Researcher: The starting design is an 81-residue minibinder against a type II toxin-antitoxin system HicA family toxin from Bacillota.

Target: MSQWEKLLQSIRNNPKSVRYDELDKVLRNTGFERKQSGKGSSHYRYVLGTDQIVVPRHGNHVKEVYVKQVIEILSQKGWI

Starting binder: PSIEELLDRLERAVRRAGLHQFVFPVRRLMQLLRERRYEEFRIRIEEVLSVFERLYGRAAESDPRARRVRELIREIERQAQ

Here is the predicted structure of the unmutated complex.
Amino acid sequence: MSQWEKLLQSIRNNPKSVRYDELDKVLRNTGFERKQSGKGSSHYRYVLGTDQIVVPRHGNHVKEVYVKQVIEILSQKGWI
Amino acid sequence: PSIEELLDRLERAVRRAGLHQFVFPVRRLMQLLRERRYEEFRIRIEEVLSVFERLYGRAAESDPRARRVRELIREIERQAQ
Repeated sequence: MSQWEKLLQSIRNNPKSVRYDELDKVLRNTGFERKQSGKGSSHYRYVLGTDQIVVPRHGNHVKEVYVKQVIEILSQKGWI
Repeated sequence: PSIEELLDRLERAVRRAGLHQFVFPVRRLMQLLRERRYEEFRIRIEEVLSVFERLYGRAAESDPRARRVRELIREIERQAQ
């Protein structure tokens, strides 16, 4: 199983314990670009064409609800 | 070659190049083609090409495995027009 497949499996199996850098890696490797946000913002905006995802960071992690939102969007686009 | 044959070749090429994030999108494209969902297919292949060029367009200029992947994606998009 590739490192990519292991990363996705980890996120899908344990969405309550997902690090921001793990989710960022998934988003960037599926074509999303992180856009600059204001200084001090914990909200990261990702764009691919007309699609936009906002990822609120919580310490080193992302809350489950936002992890699941990302997974749903990527699944609908056929990336996962 | 048919779009179906090109998609088979593309899956093998992305695996050989180690570009595993493209495996499932390629399989999804085959599914869309077999289900005759051609407008969704065009949207998906255009996005796959755009993402590939952004992430690996530079690599494809010097790495023959990445170049092969790019050639196959471009031909599939062209035939889907």

How does it sit?

Modeller: All the structures and binding outcomes here are model predictions, not measurements. The binder uses its second and third helices. From helix 2, H20 and Q21 meet the target's W4, while F22, F24, P25 and R28 cover its G78, W79 and I80. From helix 3, R44, E47, V51, R54 and L55 span the target's K77, W79, L48, G31 and N29. Each trial is compared with the parent, the best design so far.

Researcher: Binder R54 hydrogen-bonds to the backbone of target G31. How would you describe the impact of R54A on binding?

Modeller: Negative, the prediction says. Alanine makes no steady target contact, and binder H20 also loses target W4. A methyl group cannot donate that hydrogen bond, which probably explains the decline.

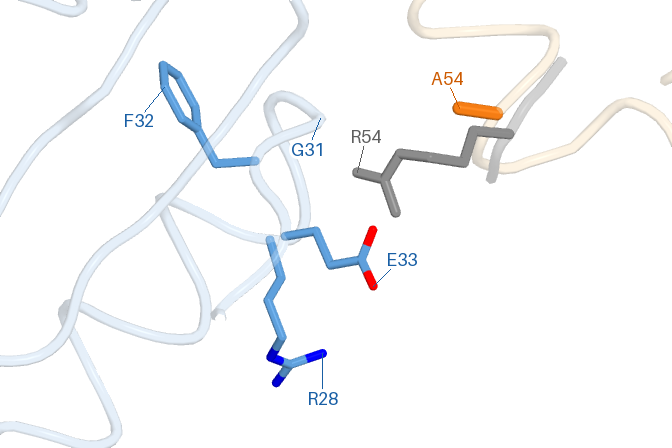
R54A near target G31, F32 and E33, with the old side chain gray, the new one orange and target residues blue. Dashes in these pictures mark polar contacts in a single prediction; the description keeps to bonds found in a majority of the models.

Researcher: Binder Q21 touches target W4, R28 touches G78, R44 bonds to the K77 backbone, and R54 to that of G31. Are Q21F, R28H, R44W and R54L together expected to increase affinity?

Modeller: No, a large decrease is expected, with no reliable placement of the binder. Losing backbone hydrogen bonds may contribute, but no single substitution can be blamed.

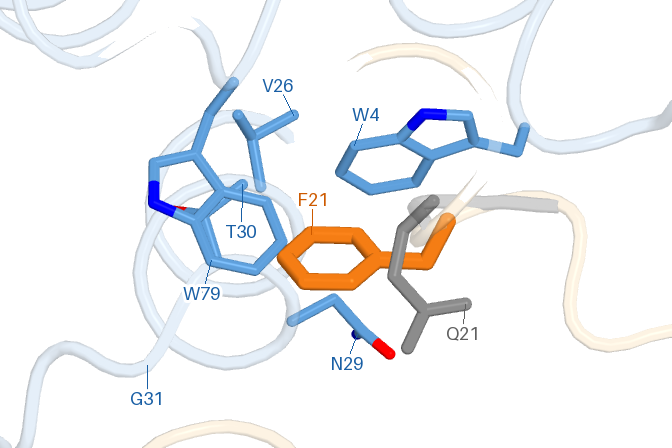
Q21F laid onto the parent's pose, near target W4, N29 and W79.

Researcher: Binder H20 and Q21 share target W4. E47 forms a salt bridge with target K77 and a hydrogen bond with W79, and V51 rests against G31, L48 and W79. Do H20L, Q21L, E47P and V51A make the binder stick better?

Modeller: No, predicted binding is far worse, and the complex becomes uncertain. Proline could disrupt helix 3 as well as remove polar contacts, though the four effects cannot be separated.

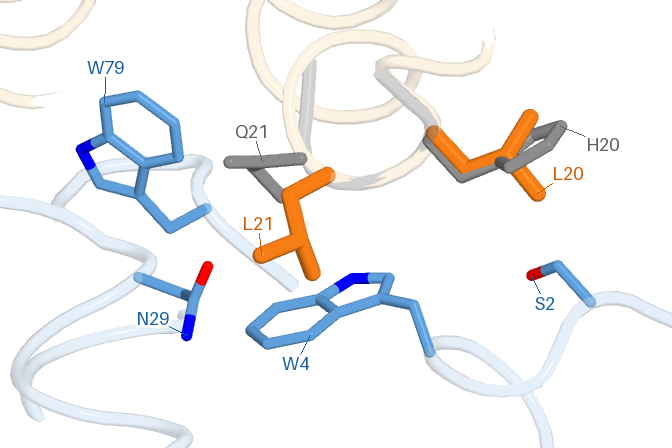
Q21L and H20L laid onto the parent's pose, near target S2 and W4.

Researcher: Describe the change in predicted affinity from H20Y, R44L, D63S and E77L. Binder H20 touches target S2 and W4, R44 meets target K77, and the binder's D63 and E77 have no steady target contact.

Modeller: Predicted affinity falls sharply, leaving no trustworthy pose. The cause could lie at the interface or within the binder's own fold.

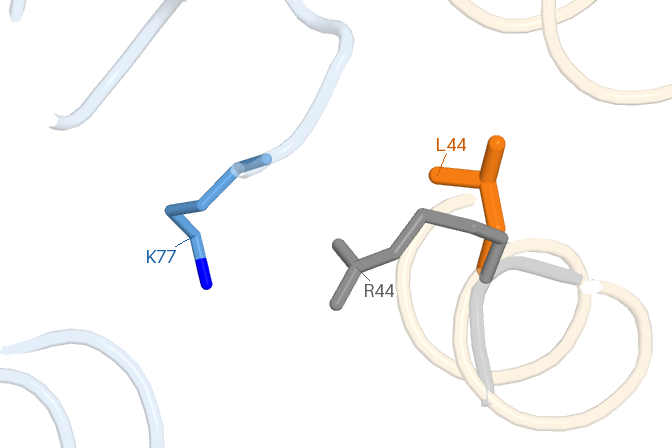
R44L laid onto the parent's pose, beside target K77.

Researcher: Binder R28 lies against target G78. If R28E were adopted, would it be worth keeping?

Modeller: No, modelled binding declines greatly. Glutamate only grazes G78. Binder R44 gains contacts with target G78 and W79, but F22 loses W79 and E47 loses L48. Negative charge may be unwelcome near the end of the target's helix, where backbone carbonyls tend to be exposed.

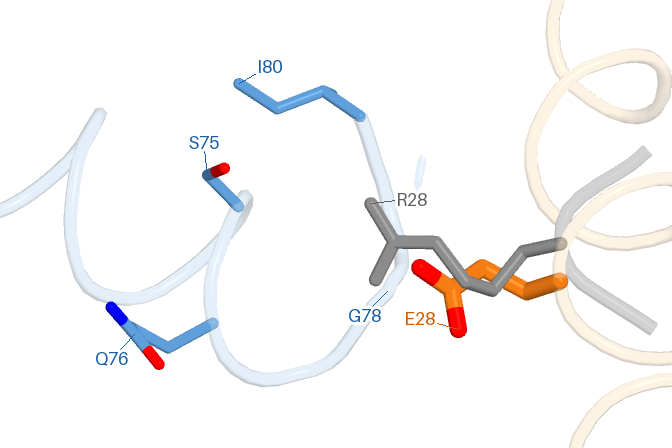
R28E near target Q76, G78 and I80.

Researcher: What impact does R28A have at that same contact with target G78?

Modeller: Negligible, most likely. Alanine hardly reaches G78 either, yet predicted binding holds. This suggests that arginine adds little, and that glutamate's penalty comes from something it introduces.

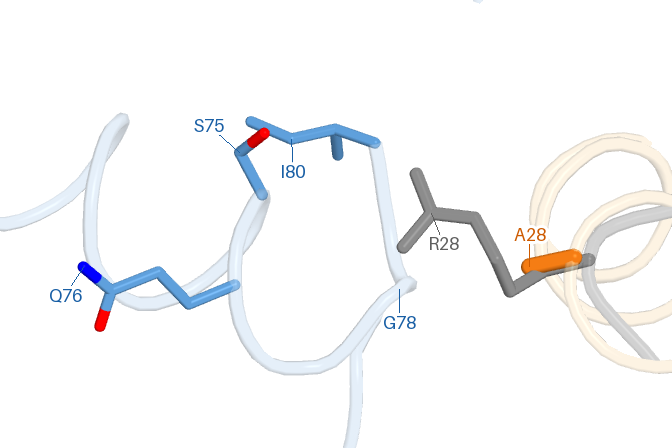
R28A near target Q76, G78 and I80.

Researcher: Is R54T, replacing the arginine bonded to target G31, expected to increase affinity?

Modeller: No, a decrease is expected. Like alanine, threonine has no lasting target contact. It can donate a hydrogen bond but is probably too short to reach.

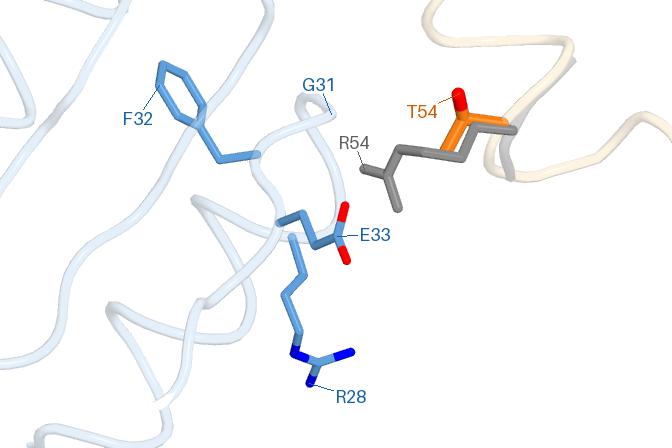
R54T near target G31, F32 and E33.

Researcher: Does R28F, again replacing the arginine against target G78, make the binder stick better?

Modeller: Yes, it improves predicted binding and becomes the parent. Phenylalanine contacts both target K77 and G78. Binder F24 also gains target L8, E47 adds packing against K77, and V48 reaches W79. Glycine leaves its backbone exposed, and a flat ring plausibly covers that surface well.

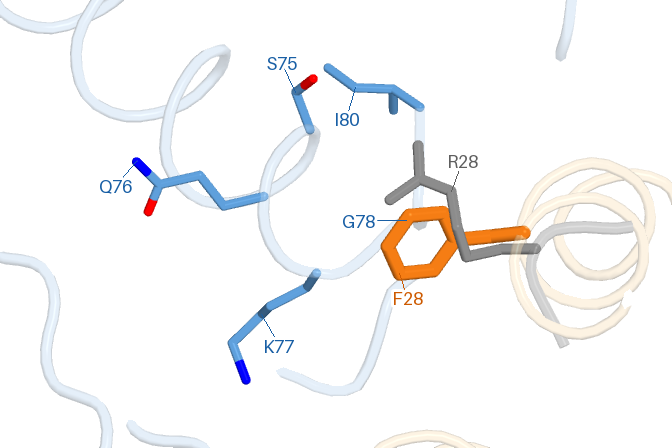
R28F near target K77, G78 and I80.

Researcher: In this parent, binder H20 touches target S2, F24 touches L8 and I80, R54 bonds to G31, and L55 meets N29. How does predicted affinity change with H20N, F24L, R54F and L55Q?

Modeller: It drops steeply, and no dependable pose emerges. Losing R54 fits the earlier declines, but the other substitutions may matter too.

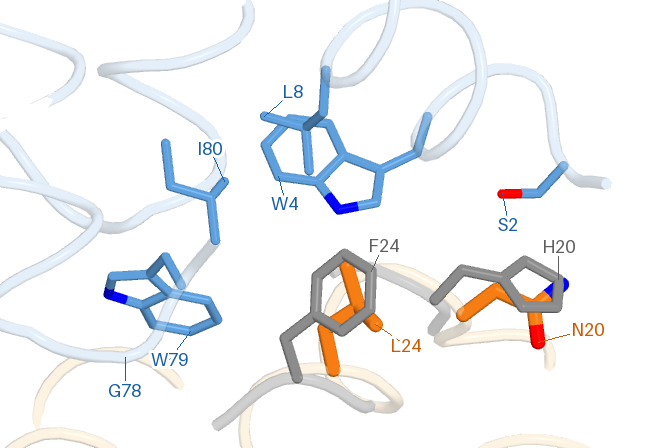
F24L and H20N near target S2, W4, L8 and I80.

Researcher: Binder P25 rests on target W79, R44 and E47 both meet K77, and Y56 brushes N29. Would P25R, R44M, E47K and Y56L be worth keeping?

Modeller: No, computed binding is far weaker, with no clear docking position. E47K would put a positive charge beside the target's lysine, a plausible cause that this trial does not isolate.

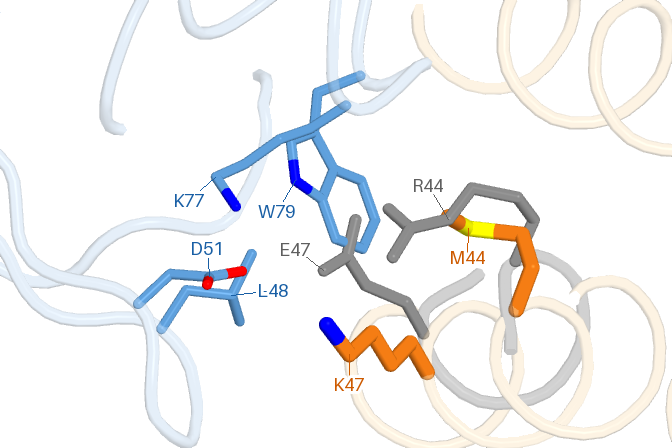
E47K and R44M near target L48, D51, K77 and W79.

Researcher: Binder F24 contacts target L8 and I80, R44 lies against the similarly charged K77, and V14 and V26 have no steady target contact. What is the impact of V14A, F24N, V26T and R44L?

Modeller: Positive, according to the prediction, so all four pass into the new parent. N24 keeps target I80 but not L8, L44 only skims K77 and W79, and A14 and T26 still make no steady contact. Binder R15 gains a salt bridge with target E5, and Q21 now packs against and hydrogen-bonds to N29, while F28 and E47 lose their packing on K77.

Relief of charge repulsion may help, but the credit belongs to the group. R44L also appeared in a set that fared far worse, so context seems to matter.

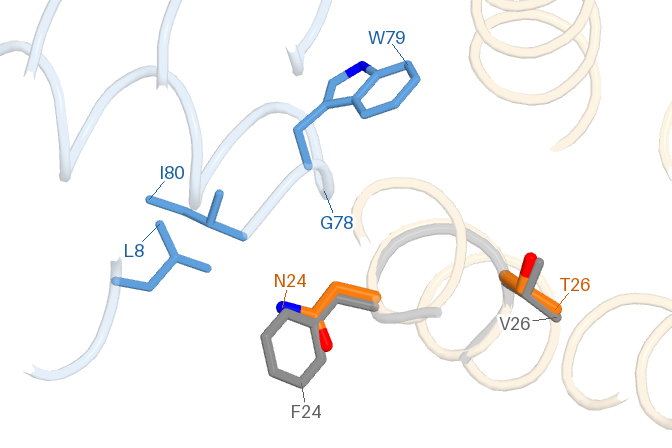
F24N and V26T near target L8, W79 and I80.

Researcher: Binder V51 sits against target G31, L48 and W79. Is V51M expected to increase affinity?

Modeller: No, a large decrease is expected, and the binder has no convincing placement. The space probably fits compact valine and cannot take the longer methionine, although both are hydrophobic.

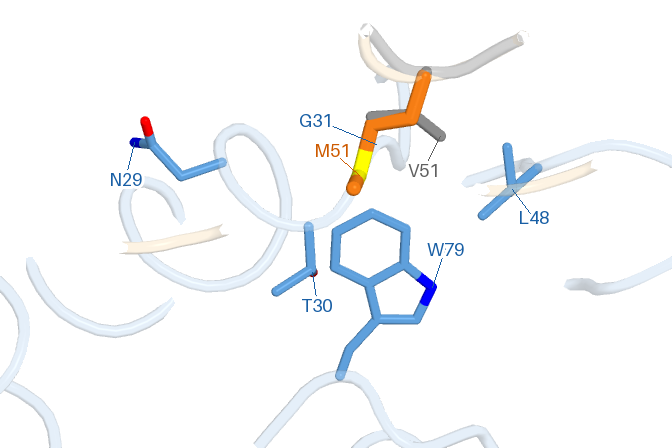
V51M laid onto the parent's pose, near target G31, L48 and W79.

Researcher: Binder L55 leans on target N29. Does L55K make the binder stick better?

Modeller: No, predicted binding is much worse, with no reliable pose. A charged group may be costly where leucine packed, particularly with the target's own R28 nearby.

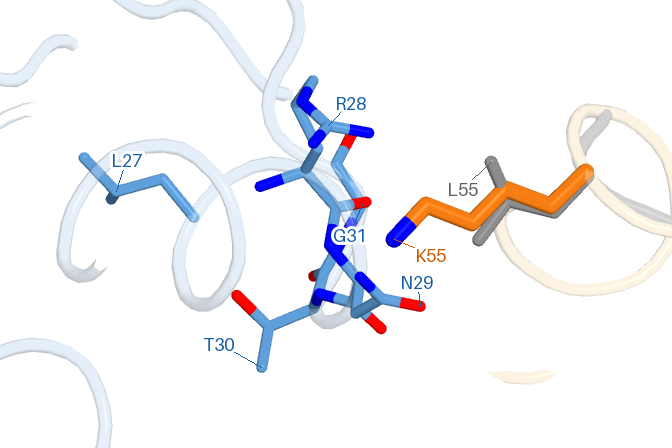
L55K laid onto the parent's pose, near target R28, N29 and T30.

Researcher: Binder Q21 engages target W4 and N29, F22 touches W79, L44 skims K77 and W79, and R54 holds G31. Describe the change in predicted affinity from Q21L, F22Y, L44A and R54N.

Modeller: It falls a long way, and the arrangement is uncertain. Leucine cannot make the hydrogen bond to N29, and asparagine may fall short of G31, but neither is tested alone.

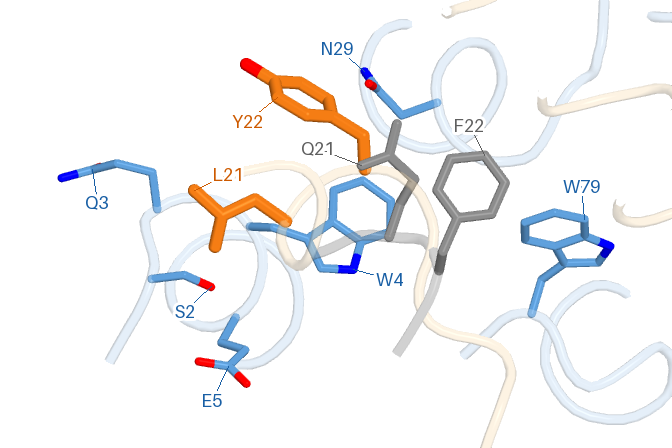
Q21L and F22Y laid onto the parent's pose, near target W4, N29 and W79.

Researcher: Binder E47 pairs with target K77, bonds to W79 and touches L48, though it sits near the negative D51. Would E47K alone be worth keeping?

Modeller: No, modelled binding declines severely. Lysine retains only a glancing contact with W79. Binder Q21 also loses target N29, and F22 loses W79. Any benefit from facing D51 is apparently outweighed by losing glutamate's partners.

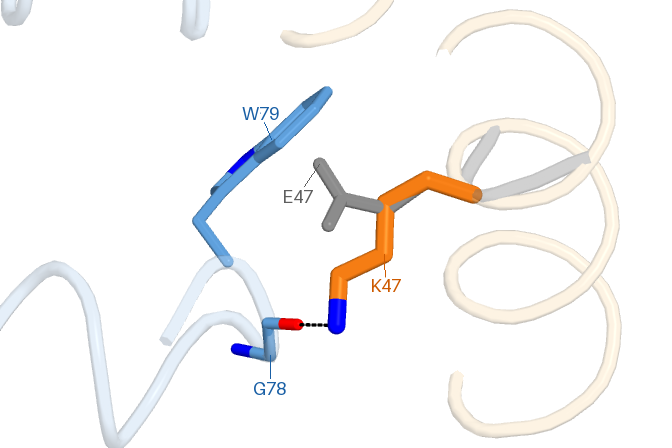
E47K near target G78 and W79, with the parent laid onto the new pose.

Researcher: Binder F28 covers target G78. How would you describe the impact of F28L?

Modeller: Negative, in the prediction. Leucine makes only faint contact with K77 and G78, and binder Q21 loses its packing on target N29. Hydrophobicity alone seems insufficient, and the ring's broad face is probably what helps.

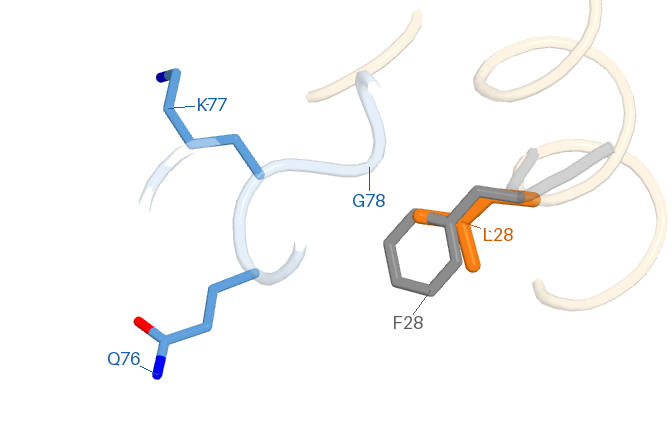
F28L near target Q76, K77 and G78.

Researcher: Is E47A, replacing the glutamate that engages target K77 and W79, expected to increase affinity?

Modeller: No, a large decrease is expected, and no credible pose remains. Alanine adds no opposing charge, so losing glutamate's interactions appears damaging in itself.

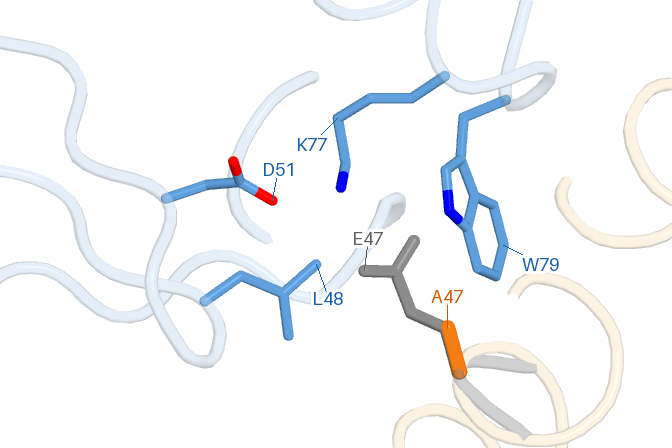
E47A laid onto the parent's pose, near target L48, D51, K77 and W79.

Researcher: Binder H20 touches target S2 and W4, N24 touches I80, and E35 and E39 have no steady target contact. Do H20F, N24S, E35A and E39D make the binder stick better?

Modeller: No, predicted binding is worse, so the parent stays. F20 and S24 keep the same partners, and A35 and D39 gain none. The contacts do not explain this decline.

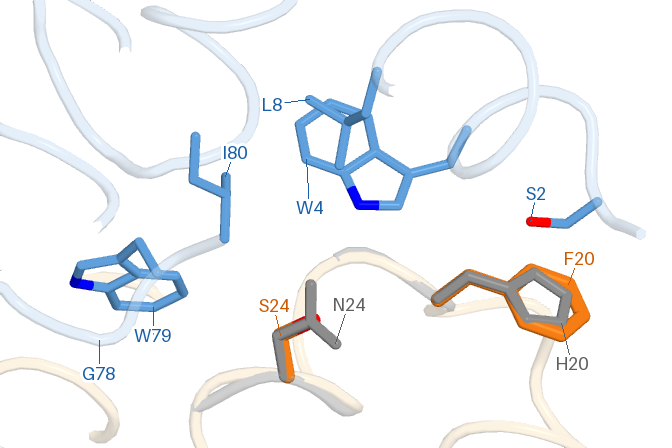
N24S and H20F near target S2, W4 and I80.

Researcher: Which design is best overall?

Modeller: The one carrying R28F together with V14A, F24N, V26T and R44L. It is predicted to bind far better than the start, and its interface is modelled with confidence.

Final binder: PSIEELLDRLERAARRAGLHQFVNPTRFLMQLLRERRYEEFRILIEEVLSVFERLYGRAAESDPRARRVRELIREIERQAQ

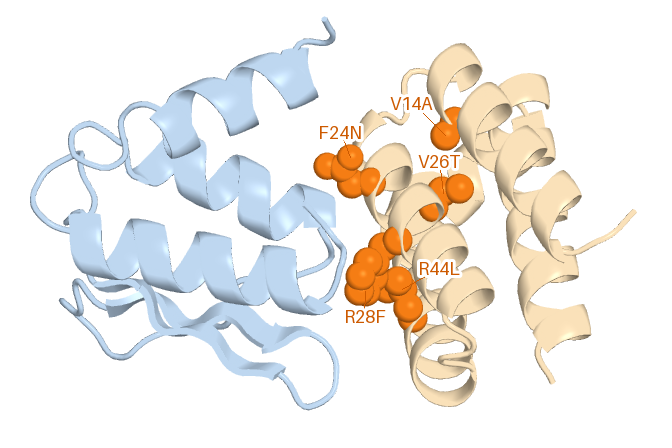
The final complex, with the target pale blue, the binder pale orange and side chains that differ from the start as orange spheres.

Researcher: What does this target want from a binder?

Modeller: The predictions favor surrounding target W79 with binder F22, P25, V48 and a compact valine at 51, while glutamate at 47 engages both W79 and K77. They favor an aromatic ring at binder 28 over target G78, a long hydrogen-bond donor such as arginine at 54 for the G31 backbone, and leucine at 55 against N29.

The best design also places H20 and Q21 on target W4, bonds Q21 to N29, pairs R15 with E5 and rests N24 on I80. The separate value of those contacts is untested, as is that of leucine at 44.

The predictions argue against removing or reversing the charge at binder 47, shortening the side chain at 54, or placing methionine at 51, lysine at 55, or glutamate or leucine at 28.